Our target is a bacterial thioredoxin: MLFSVAIPGTGKTGTTEIVPDIPAKNTVTMVDLGAKTCIPCKLMAPILEELEKEYKGRAAVIFIDVWENRDMSKAFRVVTIPTQIFYNKQGQEVYRHIGFFDKDSIKEKLDALIAE

Our starting binder is an antibody Fv, its heavy chain (HC) and light chain (LC) each numbered sequentially: VH: QVQLVQSGAEVKKPGASVKVSCKASGYTFTNDVMHWVRQAPGQGLEWMGYIIAFDGYTKYAQNFQDRVTMTRDTSISTAYMELSRLRSDDTAVYYCARDVDPDTEEEGYVYWGQGTTVTVSS VL: DIVMSQSPSSLSASVGDRVTITCKSSQSLLSSIYNENSLAWYQQKPGKSPKLLIYWADKLESGVPDRFSGSGSGTDFTLTISSLQPEDFATYYCQQEYTSYTFGQGTKLEIK

The two are predicted to dock like this:
């Protein structure tokens, strides 16, 4: 049995796979792609949690688990995890970092993008 | 198979420094995190810090922050821990430990070196 | 650094007994990213390197007997041995893996 989701006013039905709305609209965004089986990714987790709290309302800090979303590596063109992708307020990718990225270095990037 | 082979036992005087090596084999060293843990005679395990082999990023335990330096040489797959200004209570077995098998989706597996005994005495 | 407090520091028990060891952290170990608690349990026998028993607070490492189990969340955690065996004589450590990797003080388990 198939189920479907109808969006009011559009008349659409069926199952739709939607890539999350990334980057966040009109907001500096960092996306971290990782997995809990990846040790550098595990070390990133508390950094991401702290940054999400510290940048609430100023920048979006988003985590995507690549094993729960196997198409994400293709969508973001990521071949190695963890990878952090930075978007400016206009939604343009301006930087990406491969591997573990420490909190102070991330803050430096976010603060610079916020100030633009 | 993964192996961590540490340098041999050391005897040091108070005030000296010691540098322990940990040579890794059987996996890709540059993608991993190497921990250092010590255990004084009759005492518990004490985490000292880690180094990320890829870029050399380190995090040290508060108690060691001012005396420990962790480094690595990726060309020979070797991690190093140096402890300075040694005291008699630094007498311990020092272990390197590598977290998890990077070639699986499984978590939790940890490889330990054989340990290096460091004795600090006058 | 997160402080880990283990209790008891030692205990004696008989073969077949149910044994519990507790561990308390100075702050929550629950990762909102993974919805898992970053806590491990290790067993160490004299003259040997530590052996991982439990990871993510309640997940049994491969090859570890199922008489071992972990439970708890946040700041309070328990290791349970449901039916103690002679080979379980050892010292047990909890370790937080959240922001650093600090160990509890250890619990020495002696078999009567």
């Amino acid at each position: 049995m198939l189920f479907s989701v109808a969006i009011p006013g559009t008349g659409k039905t069926g199952t739709t796979e939607i890539v999350p709305d990334i980057p966040a609209k009109n907001t500096v965004t960092m996306v971290d792609l990782g997995a809990k089986t990846c040790i550098p990714c595990k070390l990133m987790a508390p950094i991401l949690e702290e940054l999400e709290k510290e940048y609430k309302g100023r920048a979006a800090v988003i985590f995507i688990d690549v094993w729960e979303n196997r198409d994400m590596s293709k969508a973001f063109r990521v071949v190695t995890i963890p990878t952090q992708i930075f978007y400016n307020k206009q939604g343009q990718e301006v930087y990406r970092h491969i591997g573990f990225f420490d909190k102070d270095s991330i803050k430096e990037k976010l603060d610079a993008l916020i100030a633009e | 198979q993964v192996q961590l082979v540490q340098s041999g036992a050391e005897v040091k005087k108070p005030g000296a420094s010691v540098k322990v090596s940990c040579k890794a084999s059987g996996y890709t060293f540059t993608n991993d995190v190497m921990h250092w843990v010590r255990q004084a005679p009759g005492q518990g395990l004490e985490w000292m810090g880690y180094i990320i082999a890829f870029d050399g990023y380190t995090k040290y335990a508060q108690n060691f922050q001012d005396r420990v330096t962790m480094t690595r040489d990726t060309s020979i797959s070797t991690a190093y821990m140096e402890l300075s200004r040694l005291r008699s209570d630094d007498t311990a077995v020092y272990y390197c430990a590598r977290d998890v098998d990077p070639d699986t989706e499984e978590e939790g597996y940890v490889y330990w070196g054989q340990g290096t005994t460091v004795t600090v005495s006058s | 650094d997160i402080v880990m407090s283990q209790s008891p520091s030692s205990l004696s028990a008989s073969v077949g007994d149910r044994v519990t060891i507790t561990c308390k952290s100075s702050q929550s170990l629950l990762s909102s990213i993974y919805n898992e608690n970053s806590l491990a349990w290790y067993q160490q026998k004299p003259g040997k390197s530590p052996k991982l028993l439990i990871y993510w607070a309640d997940k049994l490492e491969s090859g570890v007997p199922d008489r071992f189990s972990g439970s708890g969340s946040g700041t309070d955690f328990t290791l349970t041995i449901s039916s103690l065996q002679p080979e379980d004589f050892a010292t047990y450590y909890c370790q937080q893996e959240y922001t650093s990797y600090t160990f509890g003080q250890g619990t020495k388990l002696e078999i009567k």

Every structure and outcome here is a computer's prediction, and none comes from the bench.

## Mutant 1: LC S31G

Here's what LC S31G does to this binder: it raises predicted affinity sharply. The serine, in CDR-L1, hydrogen-bonds to E49 on a target helix. Glycine only grazes E49, while over in CDR-H3, HC P102 picks up target T37. Why would giving up a hydrogen bond help? Perhaps glycine lets the loop settle more comfortably, though the contacts don't establish that. This mutant becomes the current lead.

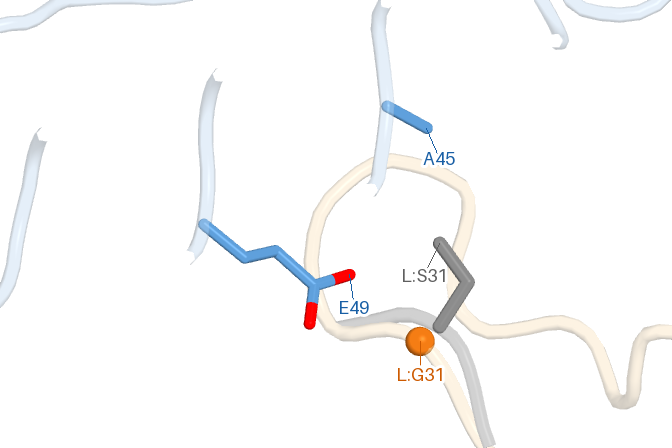
LC S31G beside target A45 and E49, with the old side chain gray, the new residue orange and the target blue. Dashes in these pictures mark polar contacts in a single prediction; the text counts only contacts that most of the models share.

## Mutant 2: LC Y98I

Applied to the current lead, LC Y98I is predicted to be detrimental to binding. This CDR-L3 tyrosine lies against target P46 and E49 and hydrogen-bonds to the glutamate. Isoleucine hardly reaches P46, and neighboring LC T99 loses that proline too. A short, branched side chain seems unable to cover this stretch of helix, so we keep tyrosine.

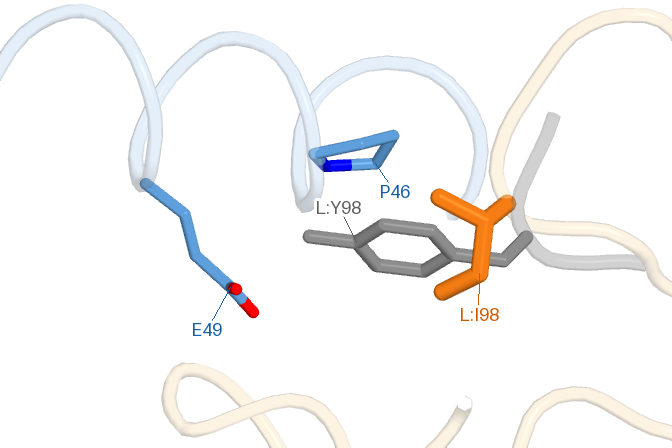
LC Y98I with target P46 and E49.

## Mutant 3: LC S32R

Introduce LC S32R and what you get is no real shift in modelled binding. Arginine keeps serine's backbone hydrogen bond to target E49 and adds salt bridges to E49 and E52. But LC Y98 stops resting against E49, and exposed salt bridges often gain little over contact with water, so the effects may cancel. Serine stays.

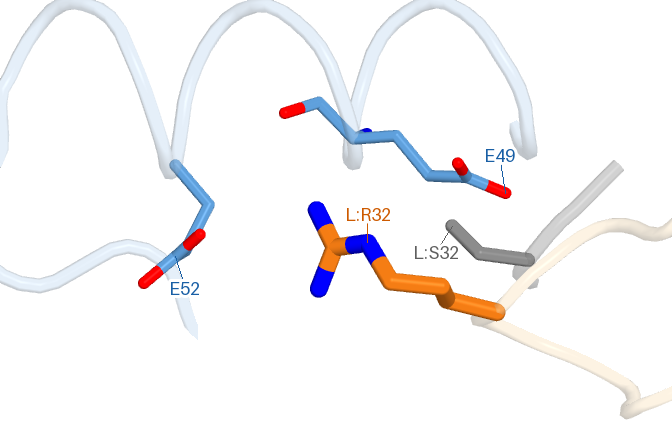
LC S32R with target E49 and E52.

## Mutant 4: LC Y34M

What does LC Y34M do? It lowers predicted affinity a great deal. This CDR-L1 tyrosine nestles among target A35, K36, A45 and F63, hydrogen-bonding to the A35 backbone. Methionine loses that bond but touches the same residues, plus C41. A flexible chain probably can't fill the space as a flat, rigid ring does. We set it aside.

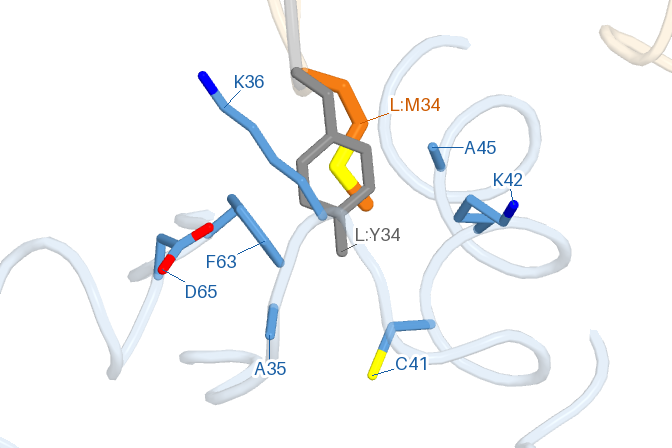
LC Y34M among target A35, K36, C41, A45 and F63.

## Mutant 5: LC E97R

LC E97R is predicted to be neutral for binding. In CDR-L3, the glutamate forms a salt bridge with target K42, whereas arginine finds no lasting partner. You might expect a penalty for reversing that charge, and the contacts don't explain its absence. The current lead stands.

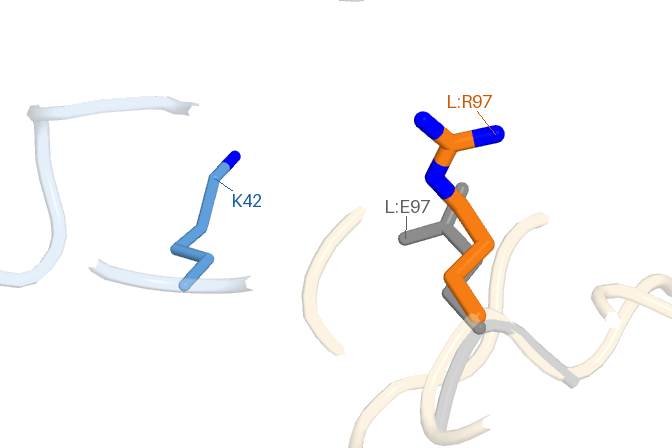
LC E97R with target K42.

## Mutant 6: LC Y101M

Introduce LC Y101M and you get a steep decline in computed binding. This CDR-L3 tyrosine leans on target L43, and methionine has no steady hold on the target at all. HC P102 also loses target T37, although LC S32 gains a hydrogen bond to target E49. The ring likely provides important hydrophobic cover for the leucine, and we retain it.

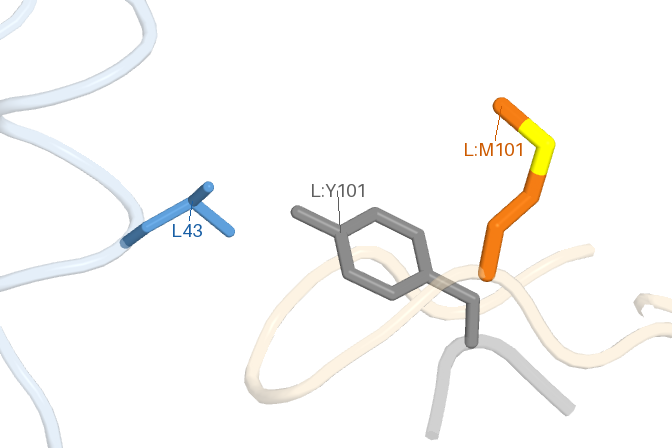
LC Y101M with target L43.

## Mutant 7: LC W56D

Here's what LC W56D does: it lowers expected affinity. The CDR-L2 tryptophan lies along target K36 and K42. Aspartate trades that for a salt bridge to K42, and LC Y34 now touches that lysine too. Remember that lysine has a long hydrocarbon stem. Covering those stems appears to be worth more here than pairing a charge, so tryptophan stays.

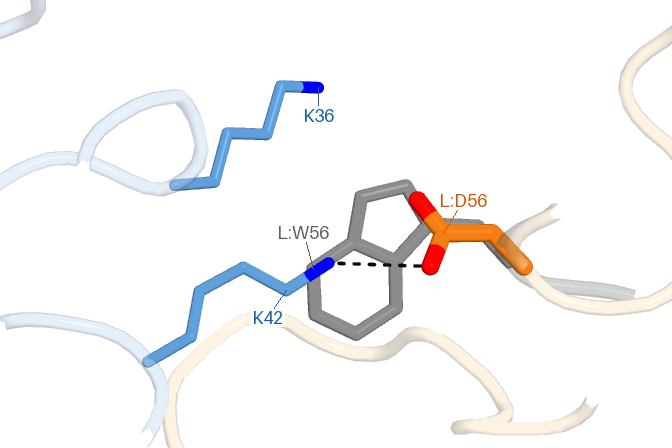
LC W56D with target K36 and K42.

## Mutant 8: HC Y57A

On the heavy chain, HC Y57A is predicted to be neutral for binding. The CDR-H2 tyrosine rests on target loop residues F100 and D102, and alanine gives up both. Apparently those contacts contribute little, even with a large ring making them. With nothing gained, we keep the current lead.

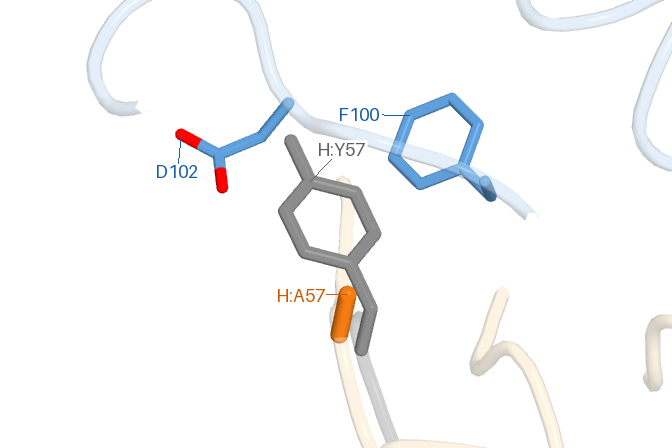
HC Y57A with target F100 and D102.

## Mutant 9: LC Y101Q

Put in LC Y101Q and what you get is a decline in predicted binding. Like methionine, glutamine lets go of target L43, and HC P102 again parts from target T37. The penalty is smaller than methionine's, for reasons the contacts don't reveal, but both results suggest that the ring matters. Tyrosine remains.

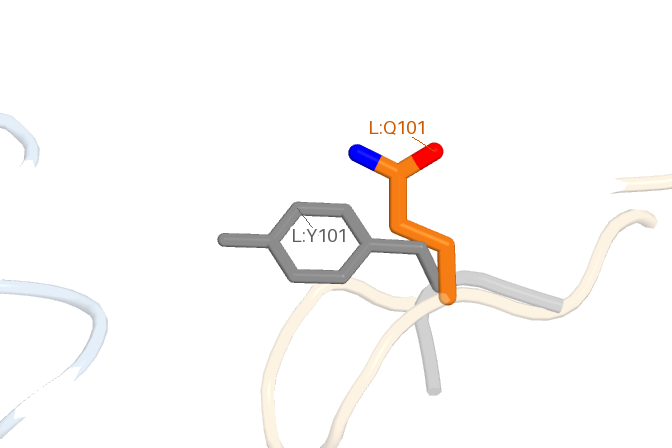
LC Y101Q, with the old binder overlaid on the new pose and no target residue near enough to draw.

## Mutant 10: LC Y34F

Here's what LC Y34F does: it leaves predicted affinity about unchanged. Phenylalanine loses the hydrogen bond to the target's A35 backbone, yet still sits among A35, K36, A45 and F63, and adds C41. Those are the very residues methionine touched. So we can infer that the ring's shape matters and the hydroxyl is dispensable. The current lead keeps its tyrosine.

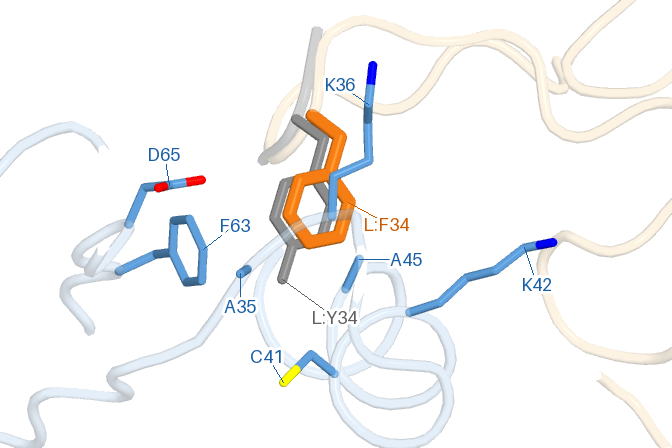
LC Y34F among target A35, K36, C41, A45 and F63.

## Mutant 11: LC Y34P

At the same position, LC Y34P is predicted to be severely detrimental to binding. Tyrosine was seated against target A35, K36, A45 and F63, but this mutant's placement is too uncertain for us to read new contacts. Proline removes the aromatic ring and constrains the backbone, which may distort CDR-L1. We discard it.

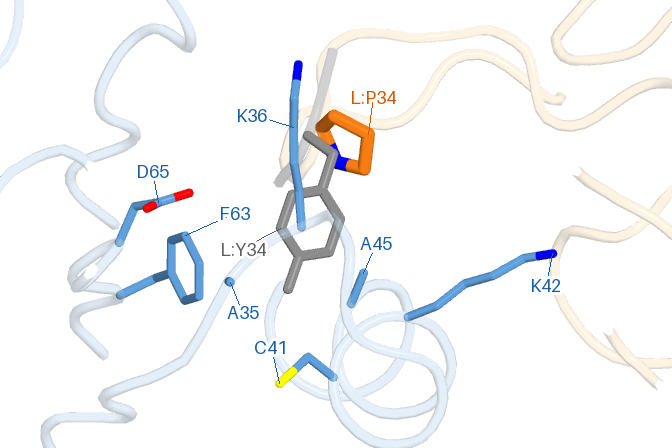
LC Y34P with target A35, K36, C41, A45 and F63.

## Mutant 12: HC D55Q

Introduce HC D55Q and you get an improvement in modelled binding. The CDR-H2 aspartate only brushes target F100. Glutamine settles against it and hydrogen-bonds to its backbone. The mutation also removes a negative charge, and a neutral amide plausibly makes a better neighbor for that hydrophobic ring. This is now the current lead, carrying LC S31G as well.

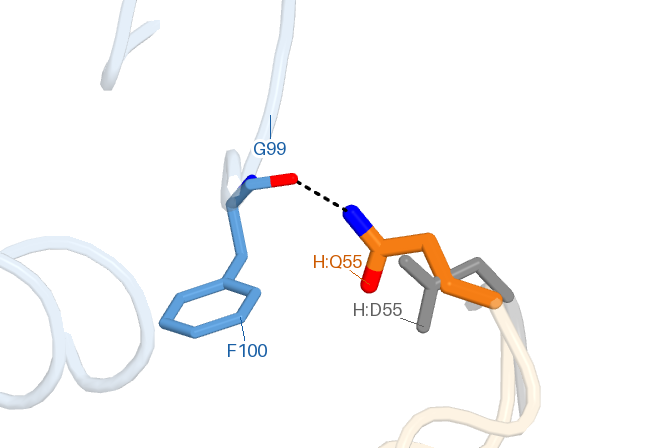
HC D55Q with target G99 and F100.

## Mutant 13: HC Q55N

And HC Q55N? It keeps computed affinity about where it is. The shorter asparagine loses the backbone hydrogen bond and scarcely meets target F100. That suggests the previous gain owes more to removing aspartate's charge than to glutamine's added contacts. We carry glutamine forward.

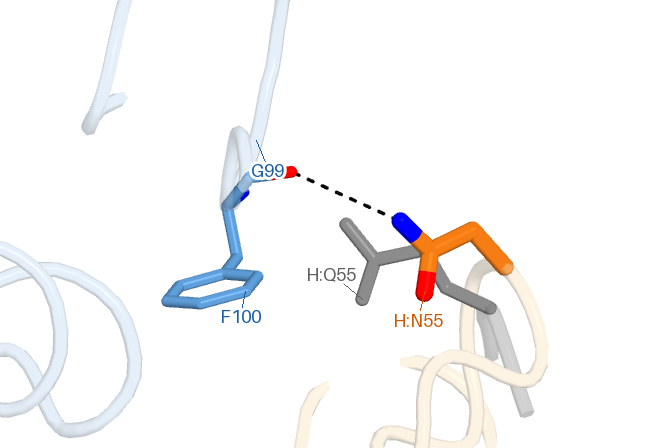
HC Q55N with target G99 and F100.

## Mutant 14: LC I33M

Applied to the current lead, LC I33M is predicted to hurt binding. This CDR-L1 isoleucine fits against target helix residues A45, L48 and E49, and F63 on a strand. Methionine reaches all of them and even adds a backbone hydrogen bond to E49, so the contacts alone don't explain the loss. Perhaps the stiffer, branched isoleucine fits more snugly. We keep it.

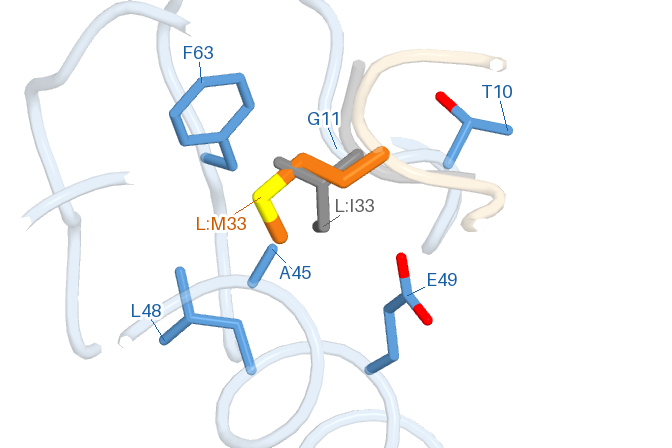
LC I33M with target A45, L48, E49 and F63.

## Mutant 15: HC D99E

Introduce HC D99E and what you get is an improvement in predicted binding. The CDR-H3 aspartate touches target I39. Glutamate, one methylene longer, keeps that contact and forms a salt bridge with target K42. Elsewhere, HC N31, Q55 and D101 gain contacts with target P40, G99 and T37, respectively. The extra reach probably helps, perhaps together with that wider settling. We adopt the mutation.

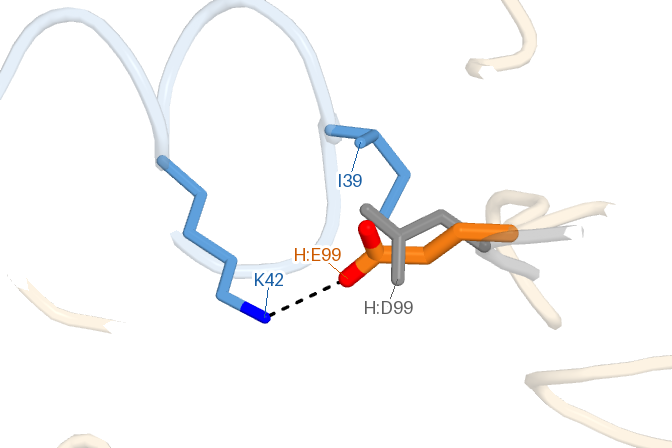
HC D99E with target I39 and K42.

## What this target asks of a binder

Our best design is LC S31G/HC D55Q/HC D99E, with a confidently modelled interface and far better predicted binding than the start: VH: QVQLVQSGAEVKKPGASVKVSCKASGYTFTNDVMHWVRQAPGQGLEWMGYIIAFQGYTKYAQNFQDRVTMTRDTSISTAYMELSRLRSDDTAVYYCAREVDPDTEEEGYVYWGQGTTVTVSS VL: DIVMSQSPSSLSASVGDRVTITCKSSQSLLGSIYNENSLAWYQQKPGKSPKLLIYWADKLESGVPDRFSGSGSGTDFTLTISSLQPEDFATYYCQQEYTSYTFGQGTKLEIK

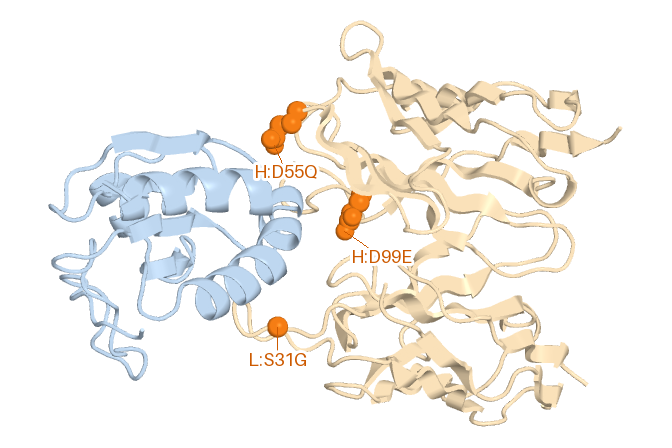
The whole final complex, with the target pale blue, the binder pale orange and the changed side chains as orange spheres.

So what should you take home? The predictions favor well-shaped hydrophobic side chains along the target's surface from A35 to E49. That means an aromatic ring at LC 34 and isoleucine at LC 33 against target A45 and F63. It also means tyrosine at LC 101 on target L43, tyrosine at LC 98 across target P46 and E49, and tryptophan at LC 56 over target K36 and K42.

Around that core, they favor glycine at LC 31, a neutral amide at HC 55 beside target F100, and glutamate at HC 99, long enough to reach target K42. LC 32, LC 97 and HC 57 each tolerate the one replacement tried.

They argue against swapping the core rings for flexible, smaller or charged side chains, against methionine at LC 33, and against proline at LC 34. And don't count on an added salt bridge or hydrogen bond: here it doesn't reliably improve predicted binding, especially when you give up a good fit to get it.